# Side-chain replacements in a minibinder against an Aha1-like protein

An acid-rich protein surface poses a chemical problem: a binder must cover its nonpolar patches without stripping water from carboxylates that then lack a partner. The site considered here mixed acidic and hydrophobic side chains across strands and loops. It belonged to an Activator of Hsp90 ATPase homologue 1/2-like C-terminal domain-containing protein from Pseudomonadota.

Target sequence, possibly a single domain: MKIITETKIPAPLDVVWHAFNDPNDILQWDSCGEWHTITASNDLKVGGLLELRIESKVGKSGFDFAAIYTQVETNRLIEWRQMDDDRLIRVDFSENGTGTIVRQTFNADPTIPSNEERADWQGVLDNFGRYVTAKHNI

Starting minibinder, 79 residues: SEEIIALAEAYRHTVEHLERMAEQVAAMIAEVLENKDNMSEKERKKLAAYLRVYARTVRRLERKKEEYAIVKPLAEAAS

Backbone model:
Amino acid sequence: MKIITETKIPAPLDVVWHAFNDPNDILQWDSCGEWHTITASNDLKVGGLLELRIESKVGKSGFDFAAIYTQVETNRLIEWRQMDDDRLIRVDFSENGTGTIVRQTFNADPTIPSNEERADWQGVLDNFGRYVTAKHNI
Amino acid sequence: SEEIIALAEAYRHTVEHLERMAEQVAAMIAEVLENKDNMSEKERKKLAAYLRVYARTVRRLERKKEEYAIVKPLAEAAS
């Protein structure tokens, strides 16, 4: 089963692309529930590593996230393979009139109710959209 | 040849990551178990989720180690 999350952001595509991929920006928007990213490293090329340290907002518990990029097309597409579960995550960037659409597509984790997983991913994507909108001063 | 070297590096990174993940999840399990005699329903659900993640991580780690053991010597011969 595929999960698709999407948001439209009132900002130019290159601005949205940069904010999605720049480690300093990732630290500002990458948050979901009790978890937030406290360090980020992003080698944005095929075979490059995306590495995050994720910690609990209420404690010192944390874990590392790591992925390897399988596709990188500047201002259009990224795809990575997550080391935790081998899932491929595809993110498409496209212009839509006055803004940019960001769409994430991946197979659902069978151990999680799919509506809850979609809501978590969508929540982070919505945080991203709010961050870019505020930063771009639109 | 260059592809097998890149594949071996991806496997090495993956094995190292899964080793760290197993340790980190084990630490999270231990933290929840500090209060095992008075666990709330939320804490019980969290523990169950962490145990499933741990078991999955260990199985994936074992599989990735086996695959890496095959690829590594081929990449070394090609380098």
């Amino acid at each position: 089963m595929k999960i698709i999350t999407e948001t439209k952001i009132p900002a130019p595509l290159d601005v949205v692309w940069h904010a999605f991929n720049d480690p300093n920006d990732i630290l500002q928007w990458d948050s979901c529930g009790e978890w937030h990213t406290i360090t980020a490293s992003n080698d944005l090329k095929v075979g490059g590593l995306l590495e995050l340290r994720i910690e609990s907002k209420v404690g010192k518990s944390g874990f590392d996230f790591a992925a390897i990029y399988t596709q990188v097309e500047t201002n259009r597409l990224i795809e990575w393979r997550q080391m935790d579960d081998d899932r491929l995550i595809r993110v498409d960037f496209s212009e839509n009139g006055t803004g940019t659409i960001v769409r994430q597509t991946f197979n659902a984790d069978p151990t999680i109710p799919s509506n809850e997983e979609r809501a978590d991913w969508q929540g982070v994507l919505d945080n991203f959209g709010r961050y870019v909108t505020a930063k771009h001063n639109i | 040849s260059e592809e097998i070297i890149a594949l071996a590096e991806a496997y090495r990174h993956t094995v190292e990551h899964l080793e760290r993940m197993a340790e980190q999840v084990a630490a999270m399990i231990a933290e929840v178990l500090e209060n095992k005699d008075n666990m709330s329903e939320k804490e019980r659900k969290k523990l169950a989720a962490y145990l499933r993640v741990y078991a999955r991580t260990v199985r994936r780690l074992e599989r990735k180690k086996e695959e890496y053991a095959i690829v590594k010597p081929l990449a070394e011969a090609a380098s």

All structures and binding outcomes were computational estimates, and none was measured. Each design was made from and compared with the incumbent, the best design up to that point.

## R56→H

Binder R56, in helix 2, formed a salt bridge with target loop residue D109. Histidine was predicted to impair binding severely, and no reliable pose emerged. Being shorter and mostly neutral, it probably could not sustain the ion pair.

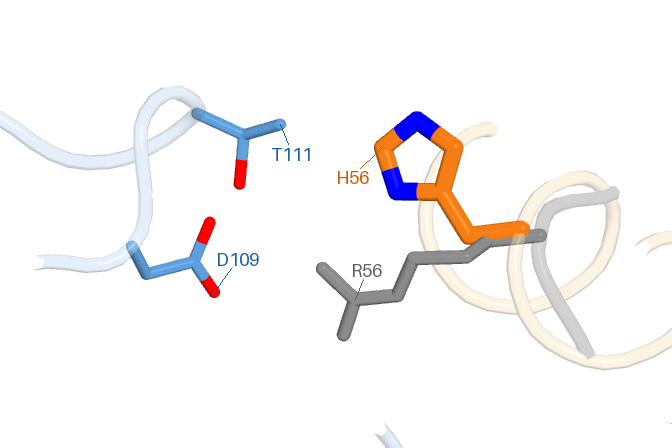
R56→H is overlaid on the earlier pose, with the old side chain gray, the new one orange, and target D109 and T111 blue. The close-ups each come from a single predicted structure, whose polar contacts are dashed; the text follows the consensus of the predictions, so the two can differ.

## H17→R

In helix 1, binder H17 lay against target D64, F65, A66, M83 and D84, hydrogen-bonding to D84. Arginine was expected to reduce affinity sharply. The complex could not be modelled confidently, but a long side chain may fit poorly where a compact ring sat, even among acids.

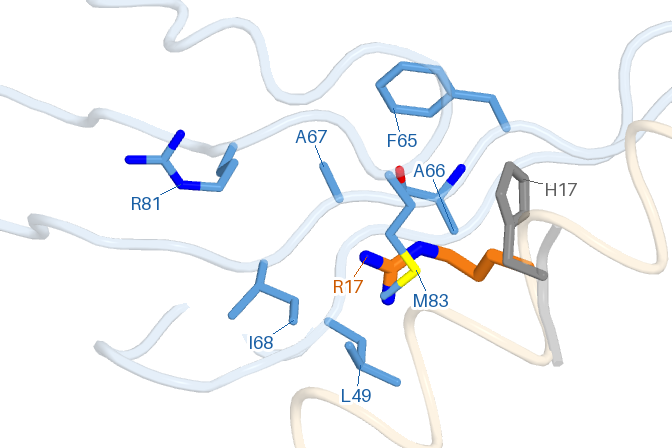
H17→R is overlaid on the earlier pose near target F65, A66 and M83.

## Q24→F

Binder Q24, in helix 1, rested on target F63 and hydrogen-bonded to both the backbone and side chain of target D64. A large loss of affinity was predicted for phenylalanine. No dependable pose was obtained, plausibly because the ring added bulk and could not replace those hydrogen bonds.

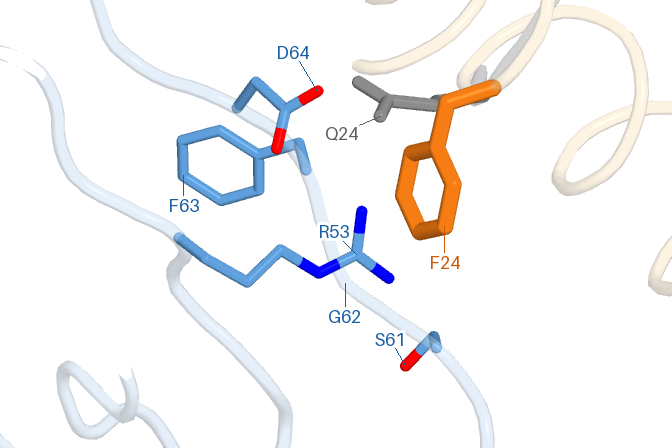
Q24→F is shown beside target F63 and D64.

## A49→R

Binder A49, in helix 2, had no persistent target contact. Arginine was predicted to improve binding, and this design replaced the start as the incumbent. The new side chain reached target loop residue I112, although that contact alone did not establish the cause.

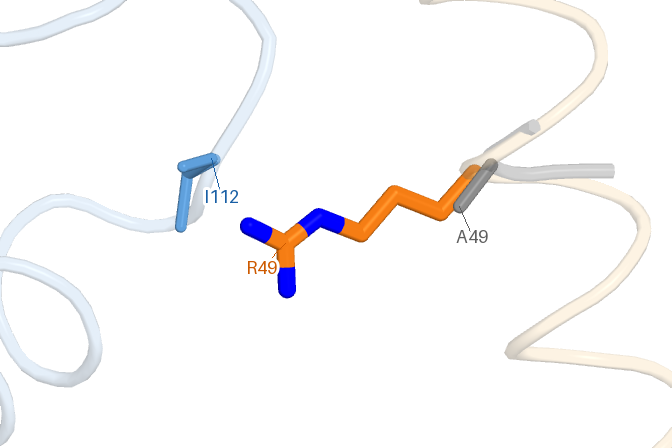
A49→R is shown with target I112.

## Y50→M

Binder Y50, in helix 2, only grazed target W35. Methionine was expected to reduce affinity and was not kept. It made no lasting contact, while binder M28 lost its packing on W35 and binder E31 its hydrogen bonds to target K60 and S61. The tyrosine may therefore have supported neighbouring parts of the interface.

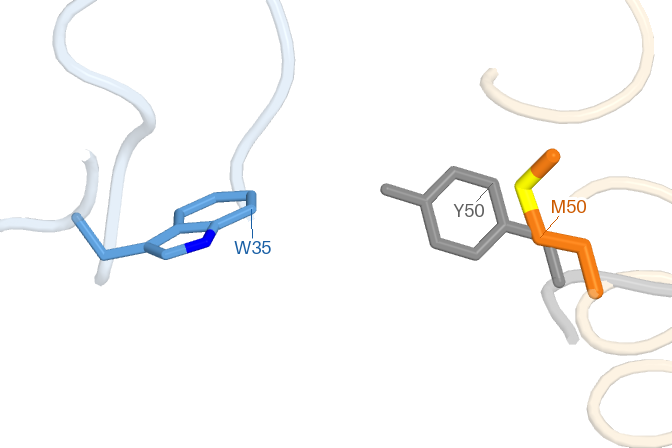
Y50→M appears beside target W35.

## Q24→G

Glycine removed the binder side chain that engaged target F63 and D64. This replacement was predicted to impair binding greatly. Only a glancing contact with target G62 remained, and glycine's flexibility may also have weakened the helix.

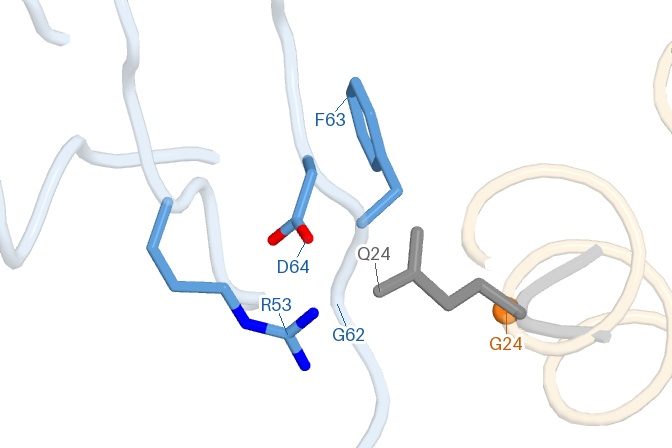
Q24→G is shown near target G62, F63 and D64.

## M21→Y

Binder M21, in helix 1, leaned on target strand residue F63. Tyrosine, expected to enhance affinity, joined the incumbent. It touched both F63 and target D84, suggesting that a broad ring filled this space better. Binder R49 and V53 also gained packing against target T111.

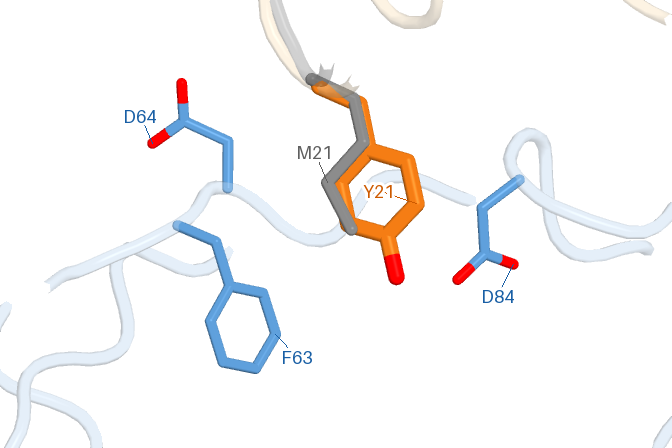
M21→Y appears with target F63, D64 and D84.

## Q24→D

Aspartate replaced binder Q24, the partner of target F63 and D64. Predicted binding was essentially unchanged, so glutamine stayed. The aspartate contacted target G62 and F63 and formed a salt bridge with target R53. That pairing may have offset both the lost hydrogen bonds and repulsion from nearby D64.

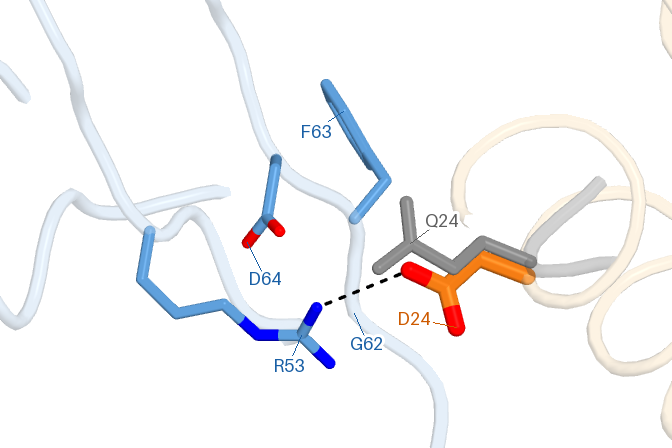
Q24→D is shown among target R53, G62, F63 and D64.

## R49→K

Binder R49, now lying against target T111 and I112, was changed to lysine. Little change in affinity was expected, and the incumbent stood. Lysine merely brushed I112, binder V53 left T111, and binder R60 lost a hydrogen bond to the backbone of target M83. These contacts apparently contributed little.

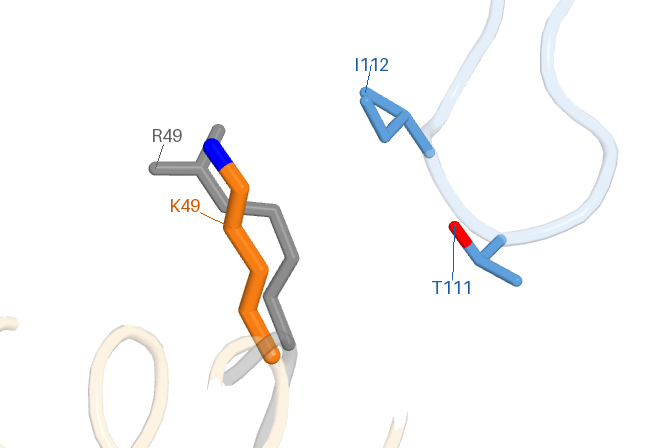
R49→K appears beside target T111 and I112.

## R49→S

Serine put a small, neutral group where binder R49 met target T111 and I112. Binding was predicted to stay about the same, and arginine was retained. Serine had no stable contact, binder R52 and V53 lost their interactions with T111, and binder E31 left target G59. Neither length nor charge seemed necessary here.

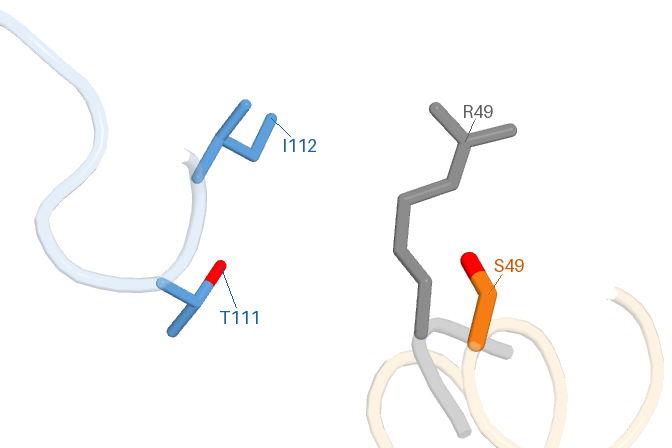
R49→S is shown with target T111 and I112.

## Q24→Y

Tyrosine took the place of binder Q24 against target F63 and D64. It was expected to reduce affinity substantially, and its pose was uncertain. As with phenylalanine, the ring was probably too bulky, and a hydroxyl did not appear to substitute for the amide.

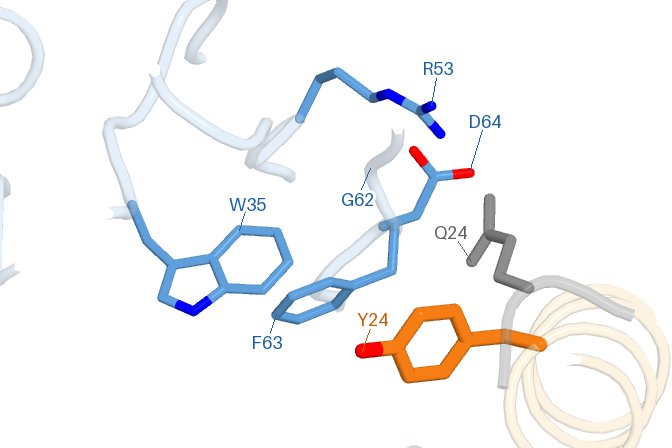
Q24→Y appears near target W35, R53, F63 and D64.

## R49→F

An aromatic ring replaced binder R49 beside target T111 and I112. Predicted affinity hardly moved, leaving the incumbent in place. Phenylalanine found no consistent partner. Binder E31 and V53 lost contacts, while binder R60 gained a hydrogen bond to the backbone of target D85. Given this tolerance in designs carrying Y21, the contacts did not explain arginine's earlier advantage over alanine.

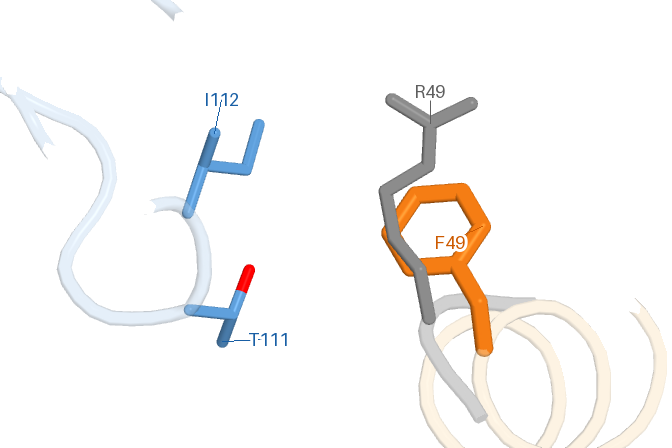
R49→F is shown beside target T111 and I112.

## Q24→N

Asparagine shortened binder Q24 by one methylene while preserving the amide that had bonded to target D64. The replacement was predicted to impair binding and was dropped. It touched target G62 and F63 but made no hydrogen bonds to D64. It probably lacked both glutamine's reach and aspartate's compensating charge.

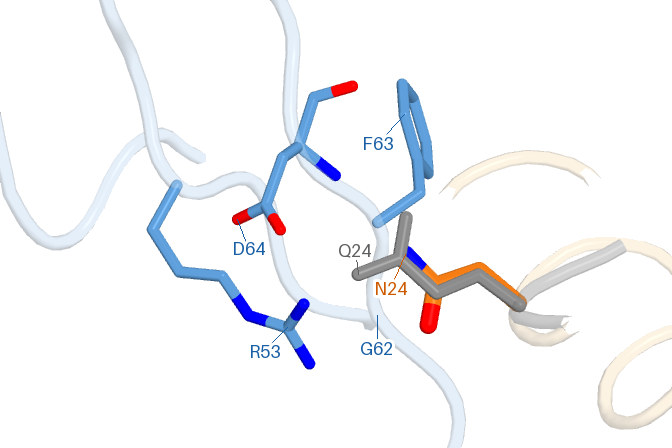
Q24→N appears with target G62, F63 and D64.

## R20→A

Binder R20, in helix 1, formed a salt bridge with target D64. Alanine was expected to leave affinity much as it was, and it was not carried forward. It had no regular target contact, suggesting that the ion pair had offered little net benefit, perhaps because water competed for both charges.

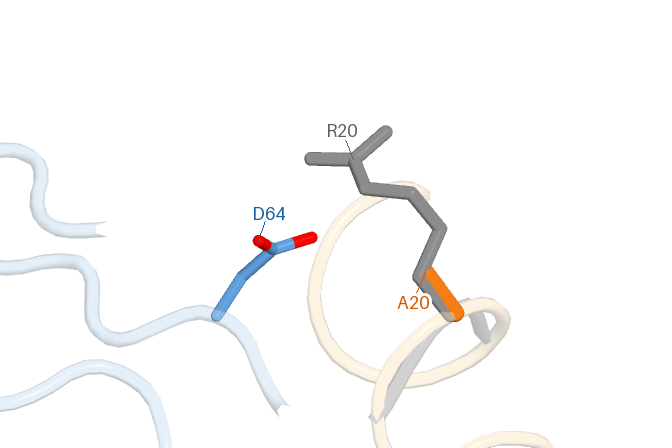
R20→A is shown with target D64.

## H13→L

In the incumbent, binder H13 in helix 1 contacted target M83. Leucine was predicted to improve binding and was adopted. It settled against target strand residue L49, where a nonpolar side chain was probably a better match than a polar imidazole.

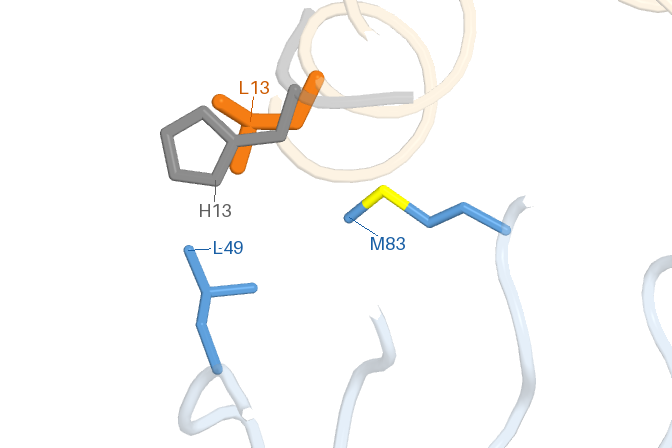
H13→L appears near target L49 and M83.

## R60→L

Binder R60, in helix 2, lay along target D84, D85 and D86, hydrogen-bonding to the D84 and D85 backbones and forming a salt bridge with D86. Leucine was expected to enhance affinity and entered the incumbent. It kept packing against D85 and D86, and binder H17 gained packing on D84. Leucine may have covered this surface at a lower cost in desolvation and side-chain ordering.

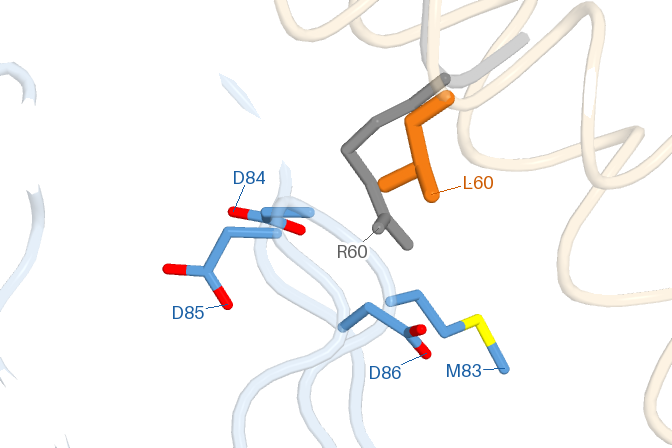
R60→L is shown alongside target D84, D85 and D86.

## Y21→F

Phenylalanine removed the hydroxyl from binder Y21, which contacted target F63 and D84. No appreciable change in binding was predicted, so tyrosine remained. Both contacts persisted, implying that the ring accounted for the advantage over methionine.

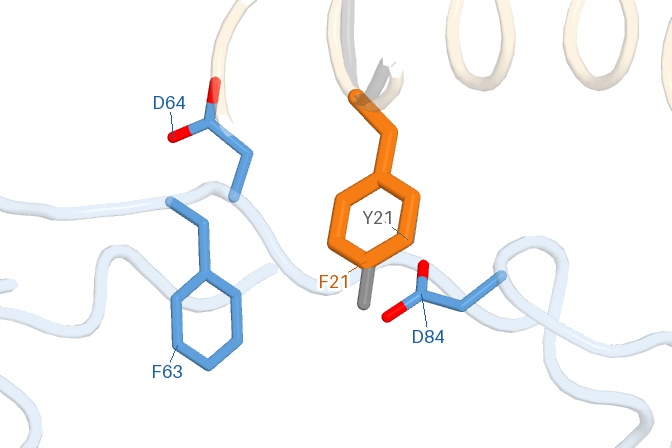
Y21→F appears with target F63, D64 and D84.

## A49→R, M21→Y, H13→L and R60→L combined

The best design overall carried these four replacements. Its interface was modelled with confidence, and it was predicted to bind far better than the start.

Final sequence: SEEIIALAEAYRLTVEHLERYAEQVAAMIAEVLENKDNMSEKERKKLARYLRVYARTVRLLERKKEEYAIVKPLAEAAS

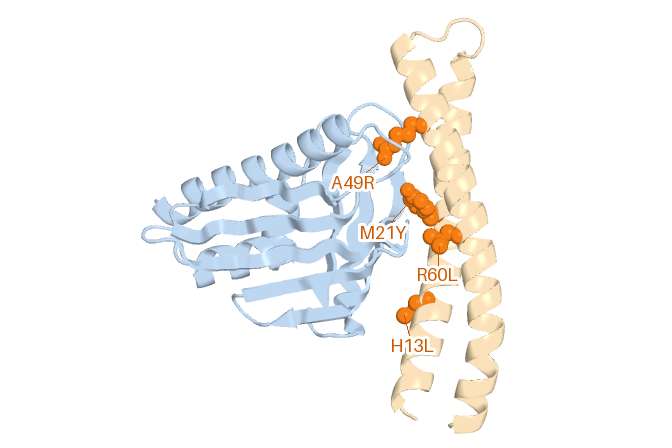
The final complex is shown with the target pale blue, the binder pale orange, and side chains differing from the start as orange spheres.

The predictions favored a few closely fitted polar residues on the binder: H17 against target D64–A66, M83 and D84, Q24 reaching target D64, and R56 paired with target D109. Among the replacements at binder position 24, only aspartate matched glutamine. Around these residues, they favored an aromatic ring at binder position 21 over target F63, leucine at 13 against target L49, and leucine at 60 along target D85 and D86. Binder position 20 tolerated alanine, and position 49 accepted varied side chains, although arginine outranked alanine there.

The predictions argued against arginine at binder position 17, histidine at 56, methionine in place of Y50, and aromatic residues, glycine or asparagine at 24. Despite the site's acidity, they rewarded positive charge only selectively, and side-chain fit often appeared to matter more.